Designing a minibinder against a DUF397 domain-containing protein

Target sequence: MSDVPQDLTWIRAAPPGATGPGPWFEVAFGEGDDAEAPVHIRVTDAPDTVVTTNRRKWDAFVLGVRAGEFDHFVEGVDLT

Starting minibinder: MKEREIIARIMAAFMPQFTNIFDQSEFKQGKGKEEKIEHIIDIITEELLERLPEKKKDKKKKEDKAEKRIRKAFKEFLKDLFEAIVKYFAQ

All structures and binding effects described here are computed, and none has been measured.

Step 1. With the starting design as the reference, what does A8S + E76Q do?

Result: The pair is predicted to be tolerated, and the reference stays. In the binder's first helix, Ser8 keeps contact with target Ala13 but loses Ala14. In its third helix, Gln76 still lies against target Lys57, suggesting that a negative charge is optional here.

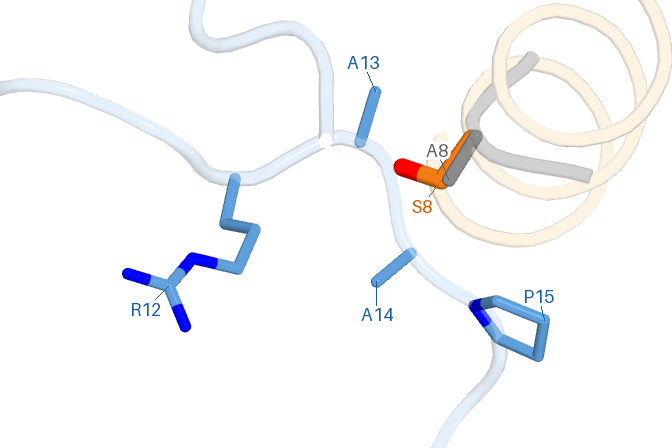
A8S beside target Arg12, Ala13, Ala14 and Pro15, with the old side chain gray, the new one orange and target residues blue. Here and below, any dashes link polar atoms that lie close in one sampled model; the text counts only contacts that most of the models share.

Step 2. How does K55H + I85D fare?

Result: Predicted affinity decreases sharply, and no reliable complex emerges. Binder Lys55, in a loop, only grazed target Glu69, whereas Ile85 rested on target Phe25. Placing a short, charged side chain against that ring is the likelier problem.

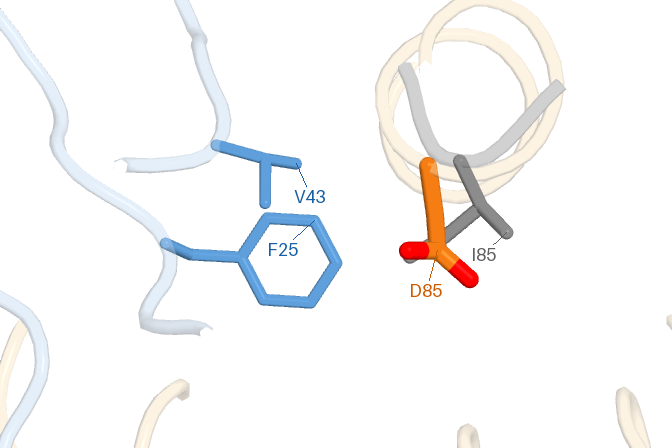
I85D with target Phe25 and Val43.

Step 3. What follows from E3D + M11Y?

Result: Computed binding goes down. Binder Asp3 preserves the salt bridge to target Arg66. Binder Met11 reached target Ala13, Phe25, Val27, Trp58 and Phe61, but Tyr11 keeps only Phe25 and turns toward Pro23 and Trp24. Flexible methionine probably fits this hydrophobic pocket better than a rigid ring.

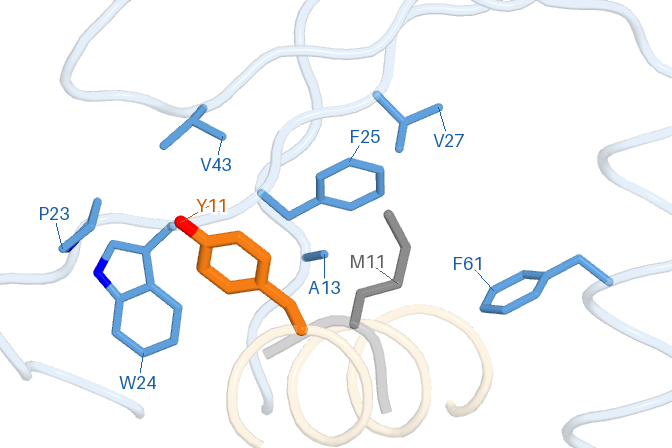
M11Y among target Ala13, Trp24, Phe25, Val27 and Phe61.

Step 4. What is the effect of L52F + Y88F?

Result: The design ranks about level with the reference, which stays. Binder loop residue 52 loses its contact with target Glu69. In the third helix, Phe88 gives up the hydrogen bond to target Asp45 but keeps Val43 and Ala46 and adds Pro23, so that bond appears dispensable.

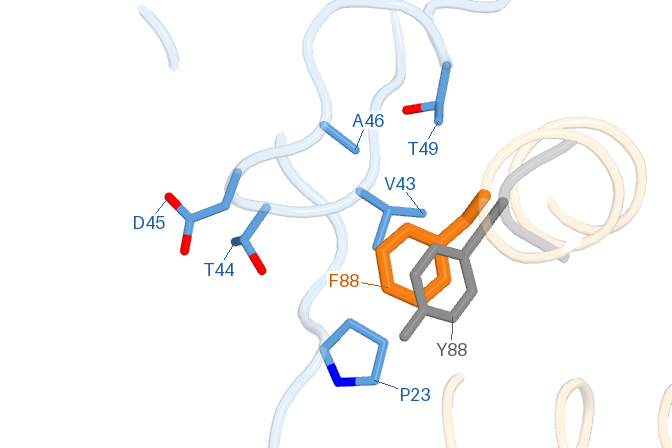
Y88F near target Pro23, Val43, Asp45 and Ala46.

Step 5. How does E3V + I85R compare?

Result: Predicted affinity is essentially unchanged, and neither substitution is kept. Binder Val3 touches target Arg66 without a salt bridge. Binder Arg85 still meets target Phe25, perhaps because arginine offers the hydrocarbon stretch that aspartate lacks.

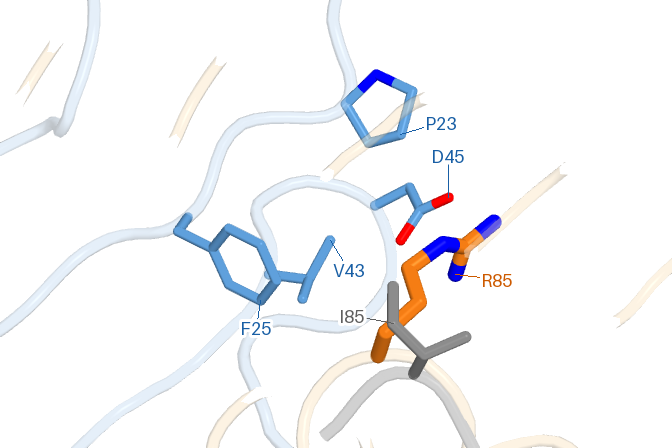
I85R with target Pro23, Phe25, Val43 and Asp45.

Step 6. What happens with I7V + F74L?

Result: Computed binding holds steady, as does the reference. Binder Val7 loses target Val62 but retains Trp58, Phe61 and Val65. In the third helix, Leu74 covers target Phe61 and Phe70 as phenylalanine did. Both smaller side chains apparently preserve enough hydrophobic contact.

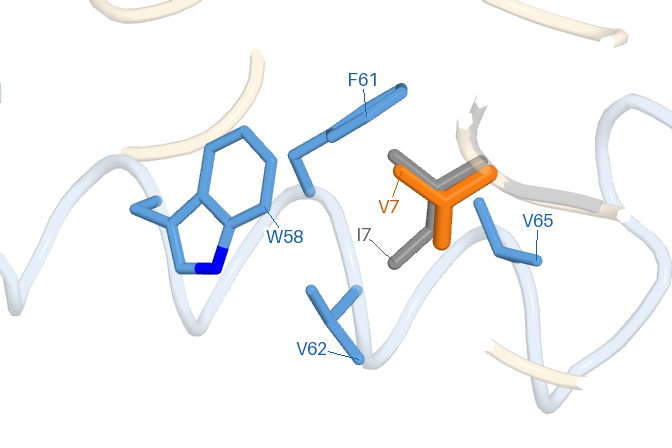
I7V against target Trp58, Phe61, Val62 and Val65.

Step 7. What does I6F + L81Y do?

Result: This combination is expected to hurt. Binder Phe6 gains firmer contact with target Val65, but Tyr81 loses target Ile41, keeping only Phe25. Binder Ala12 and Met15 also part from target Trp24. Tyrosine may be too bulky or polar for position 81, though either substitution could be responsible.

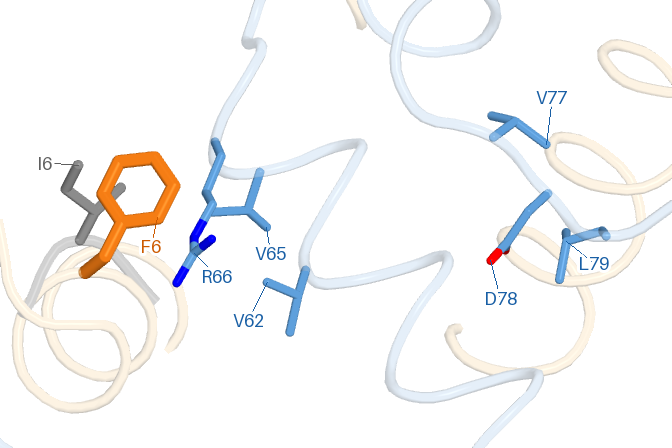
I6F near target Val62, Val65, Arg66 and Leu79.

Step 8. Where does I10R + F77H rank?

Result: It ranks far lower, with no dependable binding pose. Binder Ile10 sat against target Phe61, Val65, Phe70 and Val74, while binder Phe77 lay among target Ile41, Thr53, Lys57, Trp58 and Phe61. Both substitutions bring polar groups to largely nonpolar surroundings, where shedding water is probably costly.

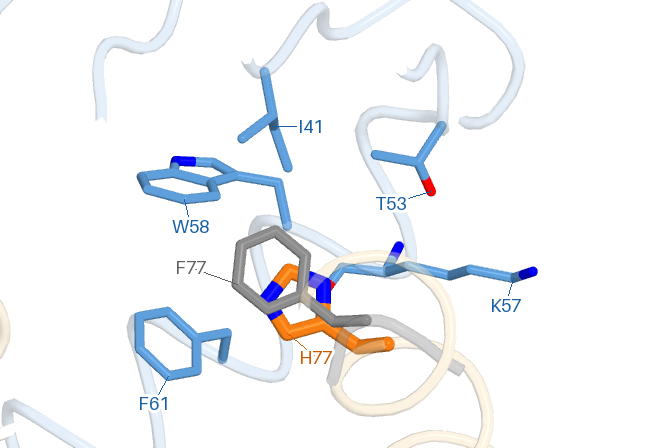
F77H among target Ile41, Thr53, Lys57, Trp58 and Phe61.

Step 9. What comes of L48F + L49I?

Result: Both together are predicted to be tolerated, without replacing the reference. In the binder's second helix, residue 48 trades target Phe70 and Phe73 for Glu69, and residue 49 loses its faint touch on Glu69. This edge of the interface seems adaptable.

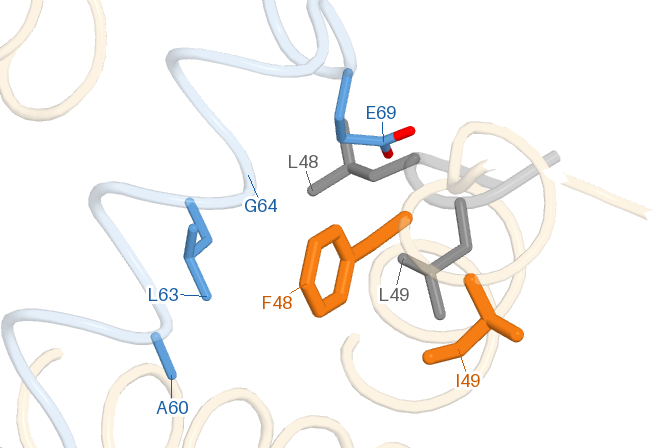
L48F + L49I near target Ala60, Leu63, Gly64 and Glu69, with the old binder superimposed on the new pose.

Step 10. How does L52A + E76D fare?

Result: Predicted affinity increases, and this design becomes the reference. Binder Ala52 only brushes target Glu69 and His72, while Asp76 stays against target Lys57. Binder Leu48 gains a backbone hydrogen bond to target His72, and Leu49 reaches target Phe70. The smaller loop residue may let the second helix settle closer, although Asp76 could also contribute.

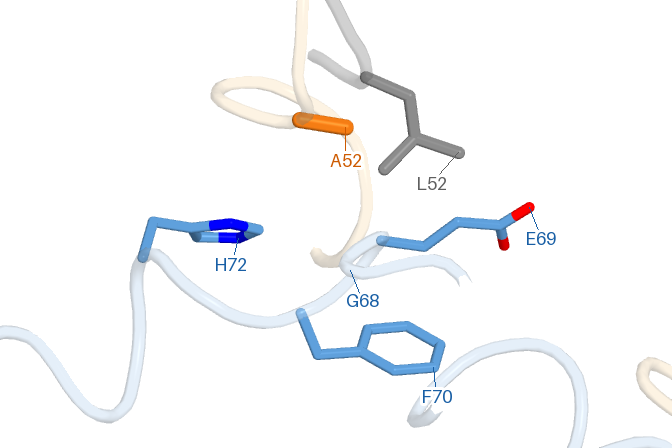
L52A beside target Gly68, Glu69, Phe70 and His72.

Step 11. What is the effect of A52I + Q91Y?

Result: The design ranks lower. Binder Ile52 moves onto target Gly68, and Leu48 loses both target Phe73 and the hydrogen bond to His72. Terminal Tyr91 finds no lasting partner. The branched isoleucine may disturb the arrangement that alanine allowed.

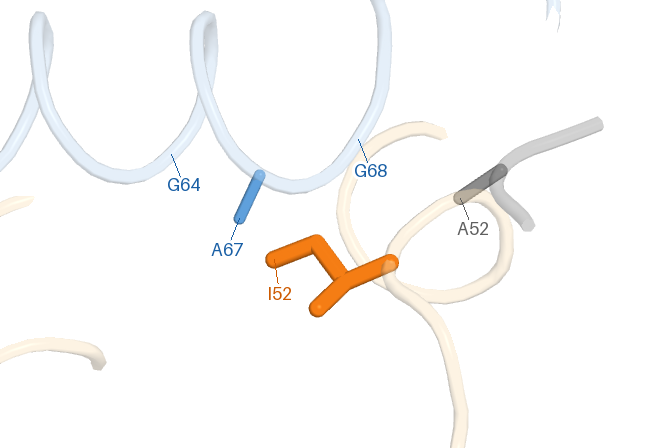
A52I near target Gly64, Ala67 and Gly68, with the old binder superimposed on the new pose.

Step 12. What follows from L78V + A84L?

Result: Computed binding goes up, making this the reference. Binder residue 78 has no stable target contact before or after. Further along the third helix, Ala84 scarcely reached the target's strands, whereas Leu84 nestles against target Phe25, Ile41, Arg42, Val43, Thr49 and Val51. Filling this mostly hydrophobic hollow is the likely benefit, though it is not tested alone.

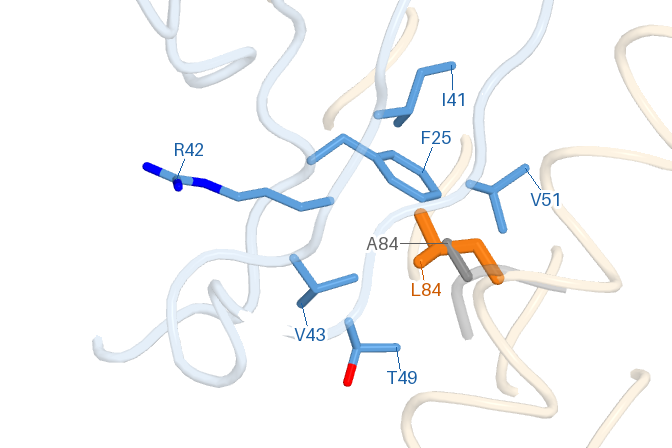
A84L among target Phe25, Ile41, Arg42, Val43, Thr49 and Val51.

Step 13. How does F14L + L81Q compare?

Result: The pair is predicted to be severely damaging. Shrinking binder Phe14 in the first helix forfeits target Phe70 and Phe73, leaving Phe61. Polar Gln81 loses target Ile41, as tyrosine did. Weaker hydrophobic packing at both sites plausibly explains the drop.

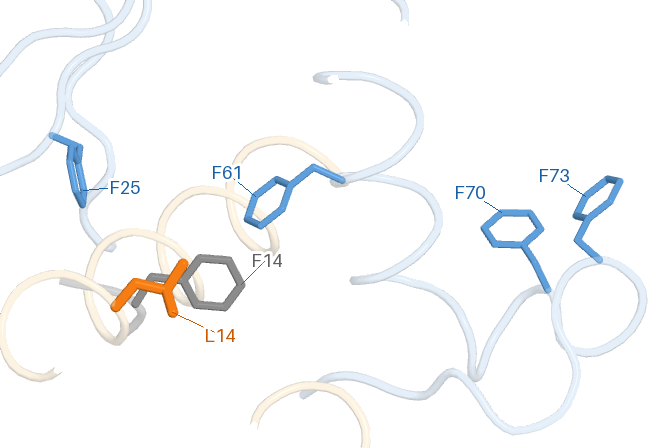
F14L with target Phe25, Phe61, Phe70 and Phe73.

Step 14. What happens with F77S + L81I?

Result: Predicted affinity decreases steeply, and the complex cannot be modelled with confidence. Serine removes the binder ring that lay against target Trp58 and Phe61, probably leaving a cavity. Isoleucine may also fit target Phe25 and Ile41 less well than binder Leu81 did.

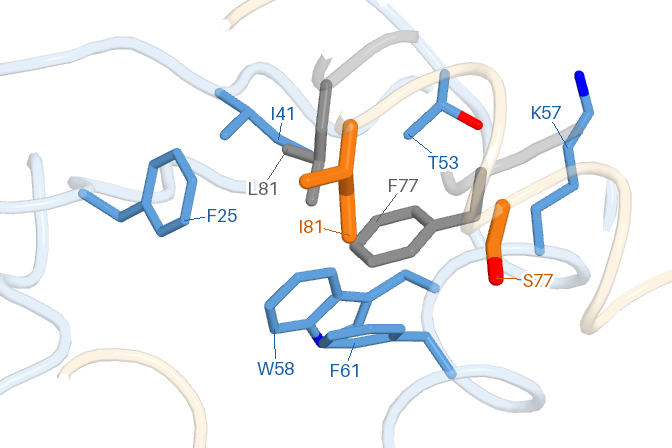
F77S + L81I with target Phe25, Ile41, Thr53, Lys57, Trp58 and Phe61.

Step 15. Where does A13S + F74I rank?

Result: It ranks much lower. Binder Ser13 keeps target Phe73, but Ile74 leaves target Phe61 and Phe70 for Ala60. Since leucine retained both rings, shape appears to matter at position 74 as well as hydrophobicity. A cost from serine remains possible.

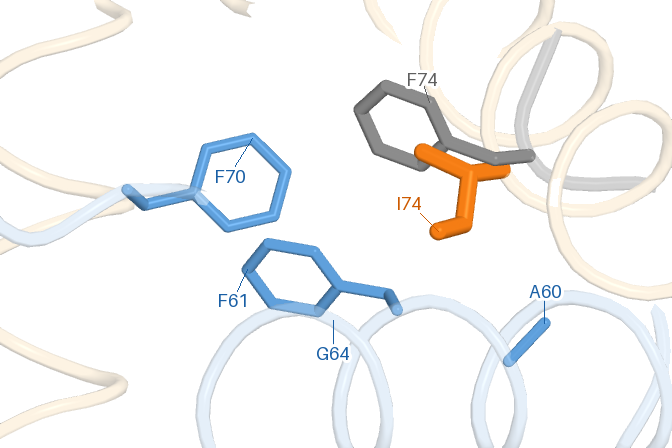
F74I beside target Ala60, Phe61, Gly64 and Phe70.

Step 16. What does F74A + F77W do?

Result: These substitutions are expected to hurt badly. Binder Ala74 also abandons target Phe61 and Phe70 for Ala60. Binder Trp77 keeps the old partners and adds target Val27 and Val39. That extra reach may fail to offset the loss at 74, or may itself cause crowding.

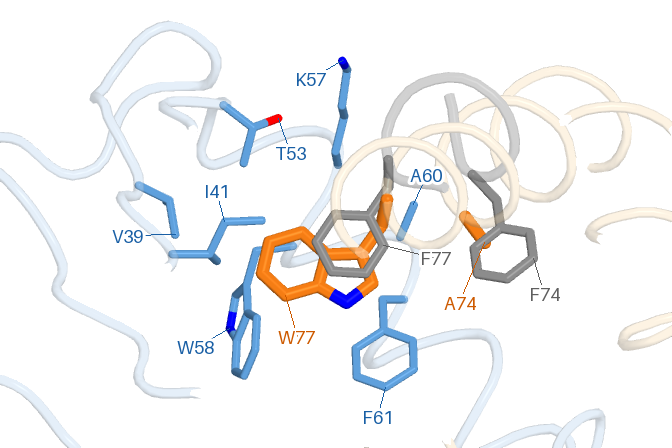
F74A + F77W with target Val39, Ile41, Trp58, Ala60 and Phe61.

Step 17. What comes of I6K + Y88V?

Result: The pair is predicted to be advantageous and becomes the reference. Binder residue 6 exchanges target Leu79 for contact with Val65 and a salt bridge to Asp71. Binder Val88 lets go of target Pro23 and Asp45, keeps Val43 and Ala46, and gains Thr49, while neighboring Phe89 reaches target Pro23 and Val43. The new charge pair, the repacking or both could explain the gain.

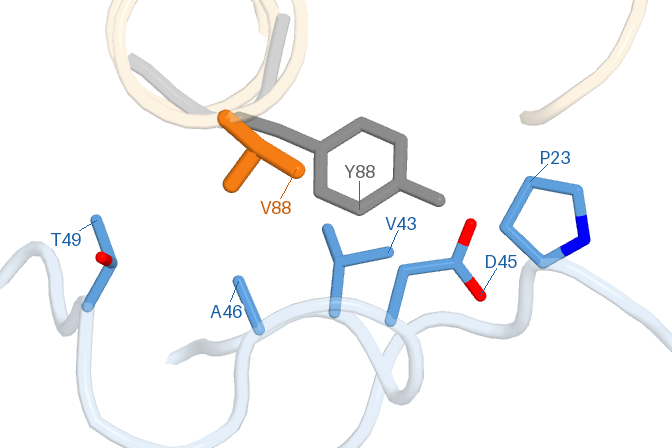
Y88V with target Pro23, Val43, Asp45, Ala46 and Thr49.

The best design overall carries I6K + L52A + E76D + L78V + A84L + Y88V. It ranks far higher than the start in predicted binding, and its interface is modelled with confidence.

Final minibinder: MKEREKIARIMAAFMPQFTNIFDQSEFKQGKGKEEKIEHIIDIITEELLERAPEKKKDKKKKEDKAEKRIRKAFKDFVKDLFELIVKVFAQ

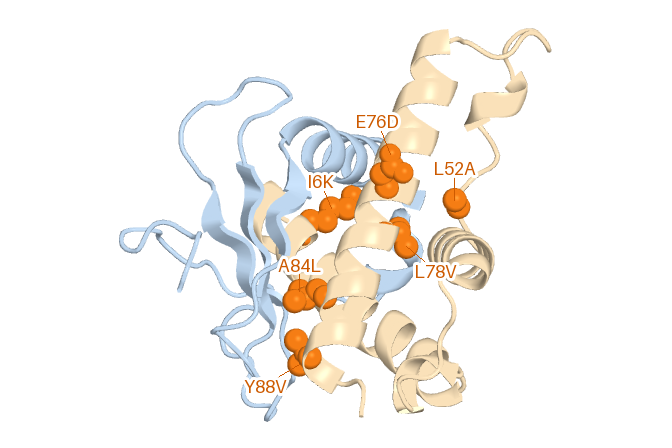
The final complex, with the target pale blue, the binder pale orange and side chains that differ from the start as orange spheres.

For this target, the predictions favor a well-fitted hydrophobic core supplied by the binder's first and third helices. Binder Ile10, Met11, Phe14 and Phe77 surround target Phe61, joined by isoleucine or valine at 7 and phenylalanine or leucine at 74. Leucines at binder positions 81 and 84 cover target Phe25 and Ile41.

At the rim, the favored design has binder Lys6 facing target Asp71, Asp76 and Asp80 beside target Lys57, and small side chains at 52 and 88. The salt bridge from binder position 3 and the hydrogen bond from 88 appear optional.

Because substitutions come in pairs, individual blame remains an inference. Still, the predictions argue against polar residues at binder positions 10, 77 and 81, tyrosine at 11, leucine at 14, isoleucine or alanine at 74, and aspartate at 85.